Designing a nanobody against a Streptomyces DUF2867 protein

Our target is a DUF2867 domain-containing protein from Streptomyces.

Here is its sequence: MDATEIPTLPFIDEHTTTVEANAAAVWRELDALMHGARGFRVAVSTPGHELALVGHHPFSTYALIFHLDEATSGHTRLTAQTRARFPGRAGTLYRRLVIGTGGHALVVRHMLRRVRKRAPQGRGELRDQPPPTCRQSTT

And here is the starting nanobody, numbered sequentially along the chain: EVQLQASGGGLVQAGGSLRLSCAASRSISSGYPFGWYRQAPGKQRELVASILGEIYTYYPDSVKGRFAISRDNAENTVYLQMNSLKPEDTAVYYCNTYKGLFREFWGQGTQVTVSS

A model of the two together, with the target as the first chain:
Amino acid sequence: MDATEIPTLPFIDEHTTTVEANAAAVWRELDALMHGARGFRVAVSTPGHELALVGHHPFSTYALIFHLDEATSGHTRLTAQTRARFPGRAGTLYRRLVIGTGGHALVVRHMLRRVRKRAPQGRGELRDQPPPTCRQSTT
Amino acid sequence: EVQLQASGGGLVQAGGSLRLSCAASRSISSGYPFGWYRQAPGKQRELVASILGEIYTYYPDSVKGRFAISRDNAENTVYLQMNSLKPEDTAVYYCNTYKGLFREFWGQGTQVTVSS
């Protein structure tokens, strides 16, 4: 799956946190968190702005999209959006086990919390500044 | 965290059978999907069997009717029964499981070689 196919996936959820660090520091921690993780591929990597990961499993196809927005100096809004499809009867069951139980939301919130805690400790001096286009959820 | 160990590979003649095992380091629930994959030299890794729960299985056409995946949750083990083996089934076989959408865990591979 490439980046142009991400919009074809149904919206699942979106989680937001504010990190007390600039976008470069947040990006560094996000990239480190996701580096070497298996089961997905990087579809979009725009340092300081957007990281989109895609994966395909027998019972689900998904994208996890991170957006960074440095609304004020030294503070970054980090948003994680999930889009996924769950094909067939087995996919429907798997959706209930993963999404319906709240398990996916807990994992994403844990990832965001790790970035929020670690990025201020590792604050760097480099800044990349293409501002993201923030998008509002419609569903 | 789940650690997986695949075993049971070896050399077998065409037409023969082999049973692979994938032992999990922790108790597994029916909510953990499992898959068997194979990779021949110079080729991409491909799915050959998957299971969710006890009854939702998938096989690509290349192995359908010849391979059967099963799980034993009491033993924390997933099996791949391979029958009517062909030389083109020669590969390193890997098992995996995943939790949620993006957390995957892979076992070390076991070599299967099918001679003519």

Every structure and binding outcome here is predicted from modeled complexes, and none is measured.

Our first candidate is G31S/G100V. Introduced into the starting design, our reference for now, it produces a predicted loss in binding. In the binder's CDR1, S31 rests against target L97, which glycine only grazed. In CDR3, V100 meets target V107 but gives up a backbone hydrogen bond to target Y94. Meanwhile, binder F102 loses V107, and binder E104 lets go of target H57. The valine may be gaining its contact at its neighbors' expense. We keep the reference.

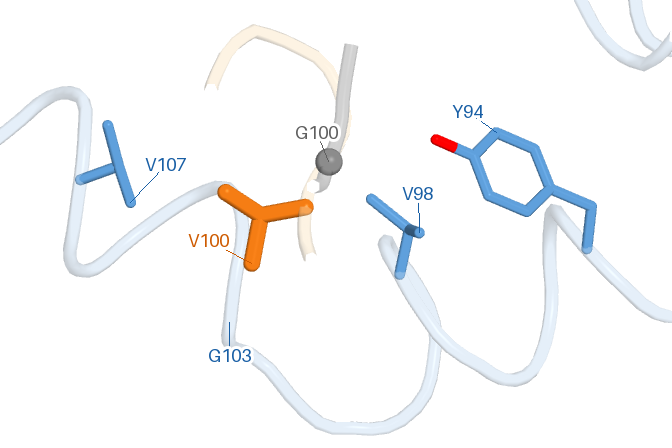
G100V near target Y94, V98, G103 and V107, with the old side chain gray, the new one orange and target residues blue. The close-ups each come from a single predicted structure, whose polar contacts are dashed; the text follows the consensus of the predictions, so the two can differ.

Next is Y56S/F102N, and here the mutations sharply lower predicted binding. In the reference, Y56 in CDR2 lies against target R89, A90 and L93, while F102 in CDR3 sits among target Y62, L64, H104, V107 and M111. The candidate cannot be placed reliably on the target. Small polar side chains are probably poor substitutes for rings on these largely nonpolar surfaces, though we cannot divide the blame.

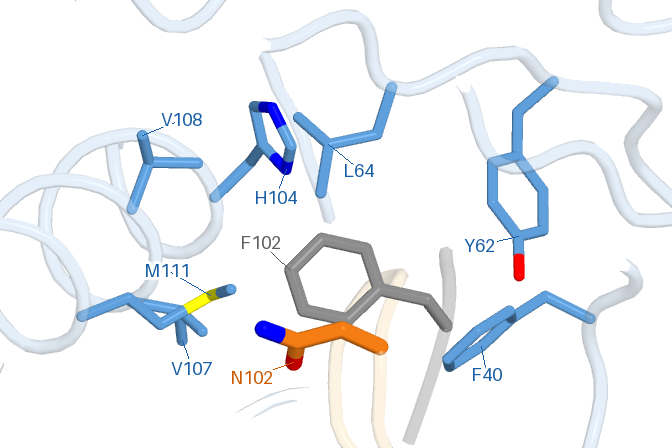
F102N laid onto the reference pose, among target Y62, L64, H104, V107 and M111.

For K99F/G100V/L101P, all in CDR3, predicted affinity improves over the reference. K99 only brushed target Y94, whereas F99 makes a backbone hydrogen bond to it and leans on target V98 and G103. V100 trades the glycine's bond to Y94 for contact with target H104 and V107. P101 sits against target H57 and Y62, giving up the leucine's backbone bond to H57 and its contact with target F86. The whole binder shifts: its Y58 replaces its Y98 against target P58, and its E104 stops packing against H57.

Plausibly, phenylalanine suits this nonpolar helical surface better than lysine, and proline shapes the loop to accommodate the valine. Notice that G100V has now appeared in both a loss and a gain, so the accompanying mutations matter. We carry all three forward as the new reference.

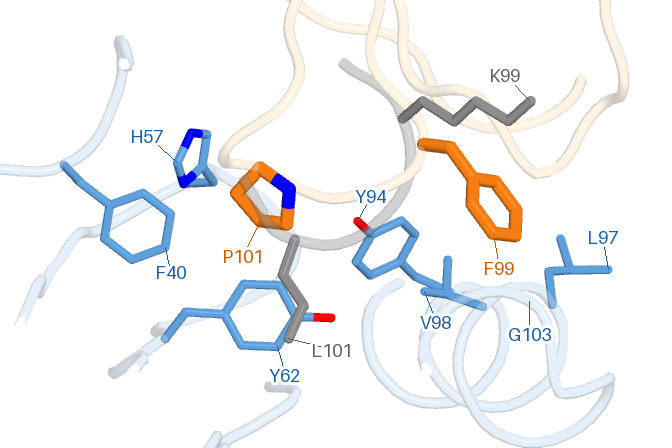
L101P and K99F, with target H57, Y62, Y94, V98 and G103.

P101F/E104Y is likely a large setback for modeled binding. Binder residue 101 leaves target H57 and Y62 for T82 and H104, and Y104 finds no stable partner where the glutamate touched target R38. Binder F99 loses its bond to target Y94 and its contact with V98, and binder S50 comes off target P58. This suggests that the new rings displace the loop. We keep neither.

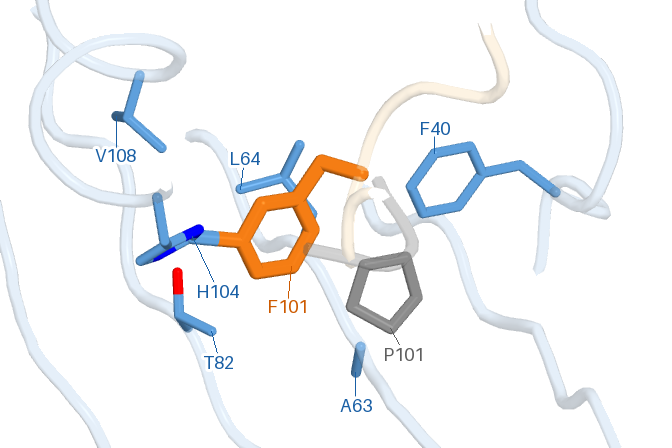
P101F near target F40, L64, T82 and H104, with the previous binder laid onto the new pose.

Introduced into the reference, G31V/I51W produces a large loss in predicted binding. G31 in CDR1 only skims target Y94, L97 and V98, and I51 in CDR2 hardly reaches target F59. With both enlarged, no dependable binding arrangement emerges. Residue 51 usually points into a nanobody's core, so tryptophan might distort CDR2, but the contacts do not establish a cause. The reference stands.

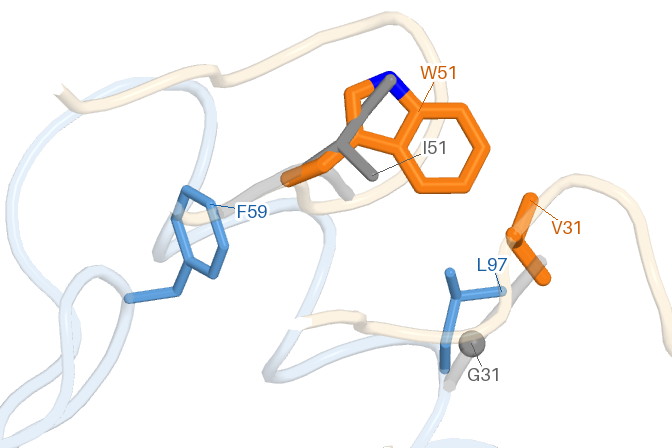
G31V and I51W laid onto the reference pose, beside target F59 and L97.

Now take S30I/F102W. Here the pair raises predicted binding. In CDR1, S30 was at the edge of target L97, and I30 makes no consistent contact. In CDR3, W102 keeps the phenylalanine's contacts with target L64 and H104, and exchanges V107 and M111 for Y62 and V108. Binder P101 stops packing against target H57. The larger ring may fill this hydrophobic pocket better, although the mutations arrive together and we cannot credit it alone. Both enter the reference.

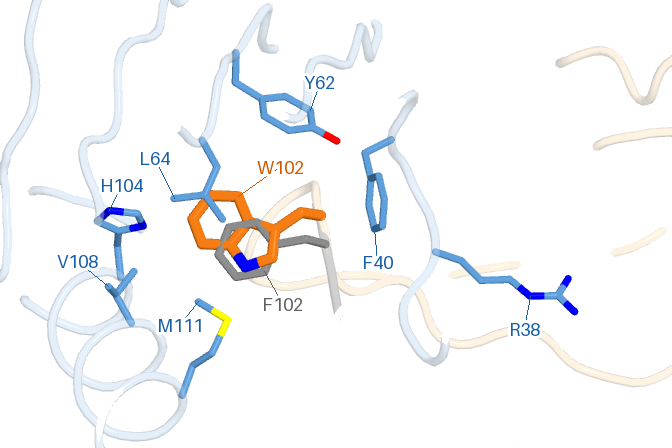
F102W among target Y62, L64, H104, V108 and M111.

With P101L/W102F, predicted affinity declines steeply from the reference. Both CDR3 positions return to their starting residues. L101 keeps the proline's packing and backbone bond with target Y62, and adds target F86 and a backbone bond to H57. F102 retains the tryptophan's partners and adds target V107 and M111. But binder F99 loses its hold on target Y94 and V98, and binder Y58 leaves target P58. Local gains can apparently cost more elsewhere, and we set this candidate aside.

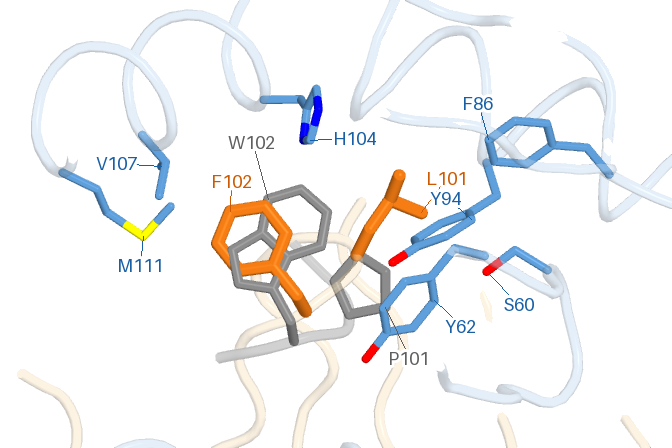
W102F and P101L, with target Y62, F86, H104, V107 and M111.

V100L/W102F is expected to be a major setback for binding. Binder L100 keeps target H104 but swaps V107 for V98. F102 loses target Y62 and H104 while picking up F40, V107 and M111. Binder P101 also gains F40, yet loses its backbone bond to Y62. Binder Y98 leaves target Y94, and the backbone bond between binder E104 and target R38 breaks. The loop seems to settle less favorably, so the reference stays.

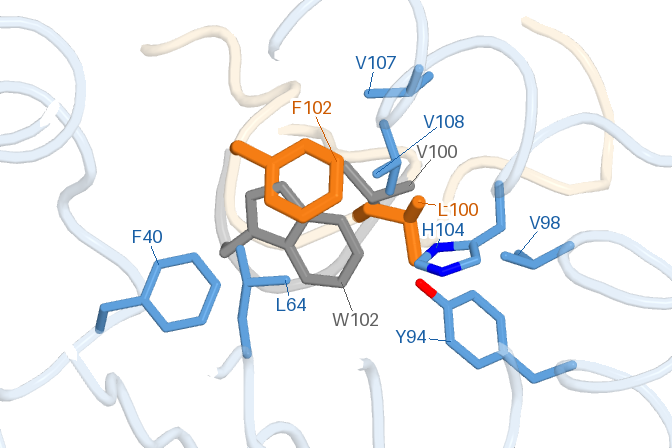
W102F and V100L, with target F40, L64, V98, H104 and V107.

Introduced into the reference, P33F/P101D produces a severe loss in computed binding. P33 in CDR1 was nestled against target F59 and Y94, and P101 in CDR3 against target Y62. Without them, the model finds no convincing complex. Phenylalanine may crowd the first site, aspartate would bring a charge against an aromatic surface, and both remove proline's backbone constraint. Neither goes forward.

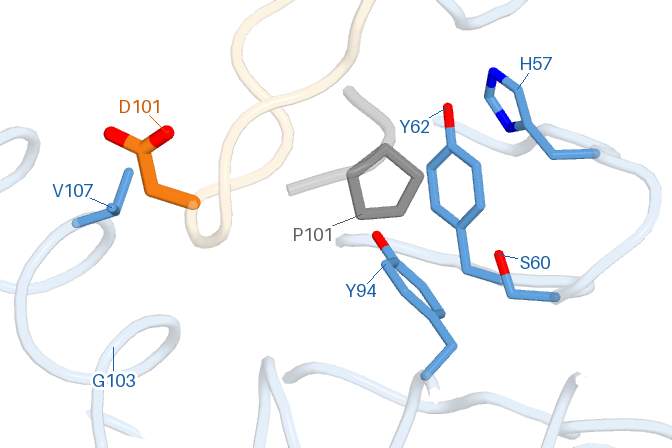
P101D laid onto the reference pose, near target H57, S60, Y62 and Y94.

We turn to I28L/G31S, both in CDR1. Here the mutations raise predicted binding. Residue 28 has no lasting target contact before or after. S31 settles against target L97, where glycine made only a glancing approach. Farther away, binder F99 gains target V107, and binder P101 regains packing against target H57 while losing its backbone bond to Y62. A small side chain may help seat this edge of the interface. Still, G31S made the same contact in our first candidate, which lost, and the contacts say nothing about what L28 contributes. This becomes the reference.

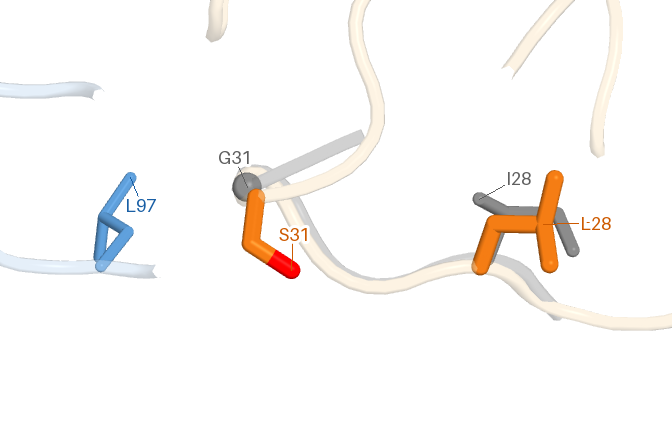
G31S and I28L, with target L97.

For L52I/Y98A/V100I, predicted affinity falls far below the reference. L52 in CDR2 was fitted among target F59, A90, L93 and Y94. In CDR3, Y98 spanned target H57 and Y94, and V100 met target H104 and V107. The candidate has no trustworthy placement. Removing the tyrosine ring could leave a gap, and either isoleucine could fit poorly despite being hydrophobic. We discard all three.

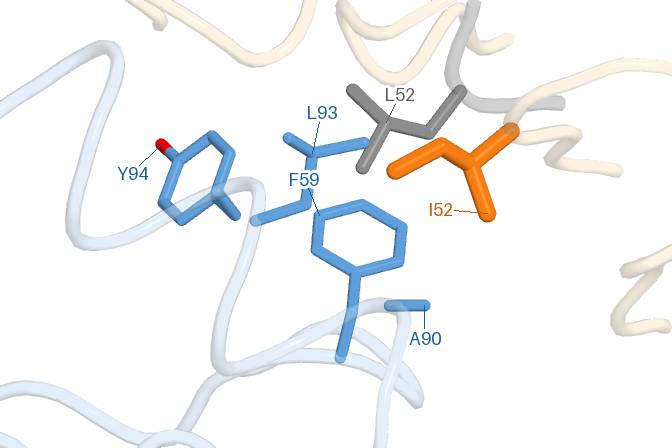
L52I among target F59, A90, L93 and Y94.

I30S/W102F is likely a large setback for predicted binding. In the current reference, binder I30 does rest on target L97, and serine scarcely reaches it. F102 keeps target L64, V107 and M111 and adds V108, but loses the tryptophan's contacts with M34 and Y62. Binder Y58 also slips off target P58. Undoing this earlier pair supports its value, again without separating its members. We retain I30 and W102.

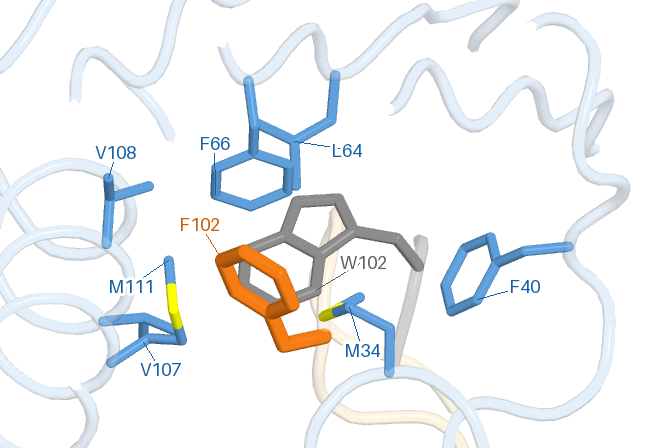
W102F among target M34, L64, V107, V108 and M111.

Introduced into the reference, I51W/P101L/W102Y produces a steep drop in expected binding, and the binder's position becomes uncertain. Its I51 had little contact with target F59, but P101 held target H57 and Y62, and W102 reached into the pocket lined by target M34, L64 and M111. Tyrosine would offer that pocket a smaller ring and a hydroxyl that is costly to bury. The other two mutations have also appeared in losing candidates, so any of the three could contribute. The reference is unchanged.

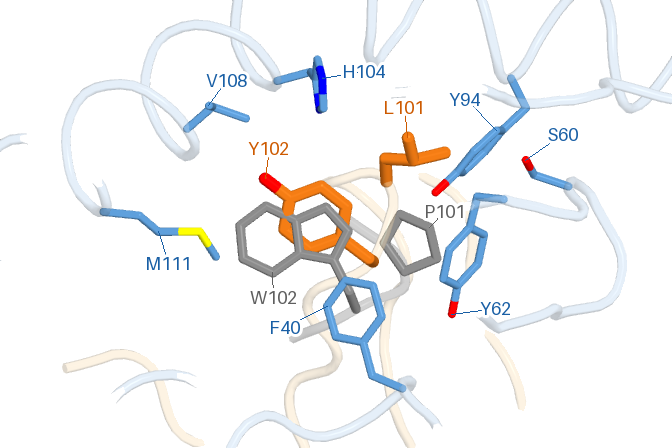
W102Y and P101L, with target F40, Y62, H104, V108 and M111.

Consider V100F/E104W, both in CDR3. Here the pair greatly lowers predicted binding. Where valine touched target H104 and V107, F100 leaves V107 and spreads across a region that includes target S60, Y62, F86, Y94 and V98. W104 stays beside target R38 and G39 and bonds to the R38 backbone, but loses the glutamate's hydrogen bonds to G39 and H57.

There are further gains, including a bond from binder S31 to the backbone of target L97. However, binder Y98 and F99 lose their interactions with target Y94, and binder P101 loses its packing against H57. The extra bulk may be displacing better interactions, and we keep the reference.

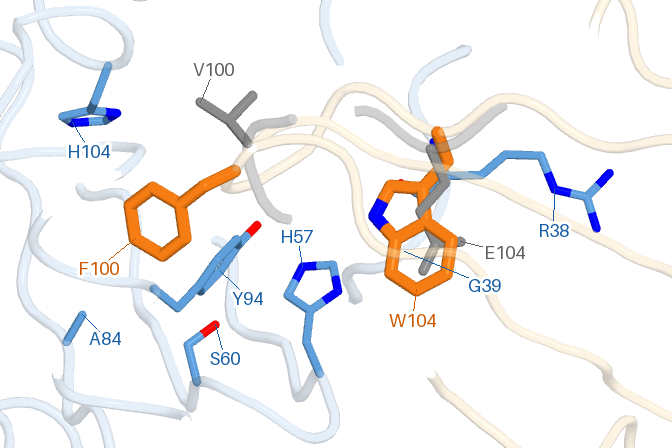
V100F and E104W, with target R38, G39, H57, S60, Y94 and H104.

With S31Y/W102R, predicted affinity shows a large decline from the reference. Binder S31 had been against target L97, and W102 among target M34, Y62, L64, V107 and M111. Now no well-defined complex forms in the model. Burying arginine's charge in that pocket is a plausible cause, though tyrosine may also be too large at position 31. Neither is kept.

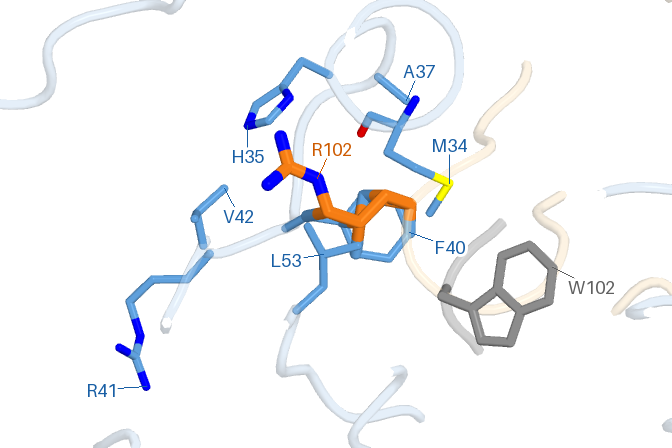
W102R, with target M34, H35, A37, F40 and R41.

Our best design therefore carries I28L/S30I/G31S/K99F/G100V/L101P/F102W. It is predicted to bind far better than the start, and its interface is modeled with confidence.

Here is its sequence: EVQLQASGGGLVQAGGSLRLSCAASRSLSISYPFGWYRQAPGKQRELVASILGEIYTYYPDSVKGRFAISRDNAENTVYLQMNSLKPEDTAVYYCNTYFVPWREFWGQGTQVTVSS

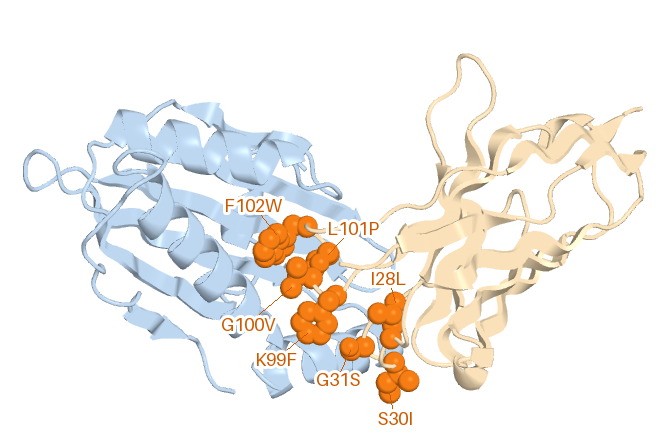
The whole final complex, with the target pale blue, the binder pale orange and side chains that differ from the start as orange spheres.

So what does this target want from a binder? The predictions favor a closely fitted, hydrophobic CDR3. That means an aromatic F99 against target V98, G103 and V107, a compact V100 beside target H104 and V107, a rigid P101 against target H57 and Y62, and a broad W102 in the pocket around target M34, L64 and M111. On either side, binder Y98 bridges target H57 and Y94, and binder E104 supplies hydrogen bonds to target R38, G39 and H57.

Around that loop, the favored design keeps binder P33 and L52 on target F59 and Y94, binder Y56 along target R89, A90 and L93, and binder L47, S50 and Y58 against target P58. A nonpolar I30 and a small S31 cover target L97.

Because the mutations always come in groups, these preferences are inferences. With that caution, the predictions argue against smaller, polar or charged replacements for the binder's W102, against replacing its prolines at 33 and 101, against stripping the rings from 56 and 98, and against bulky residues at 31, 51, 100 and 104. Above all, they disfavor adding contacts at the cost of the binder's existing hold on target H57, P58 and Y94.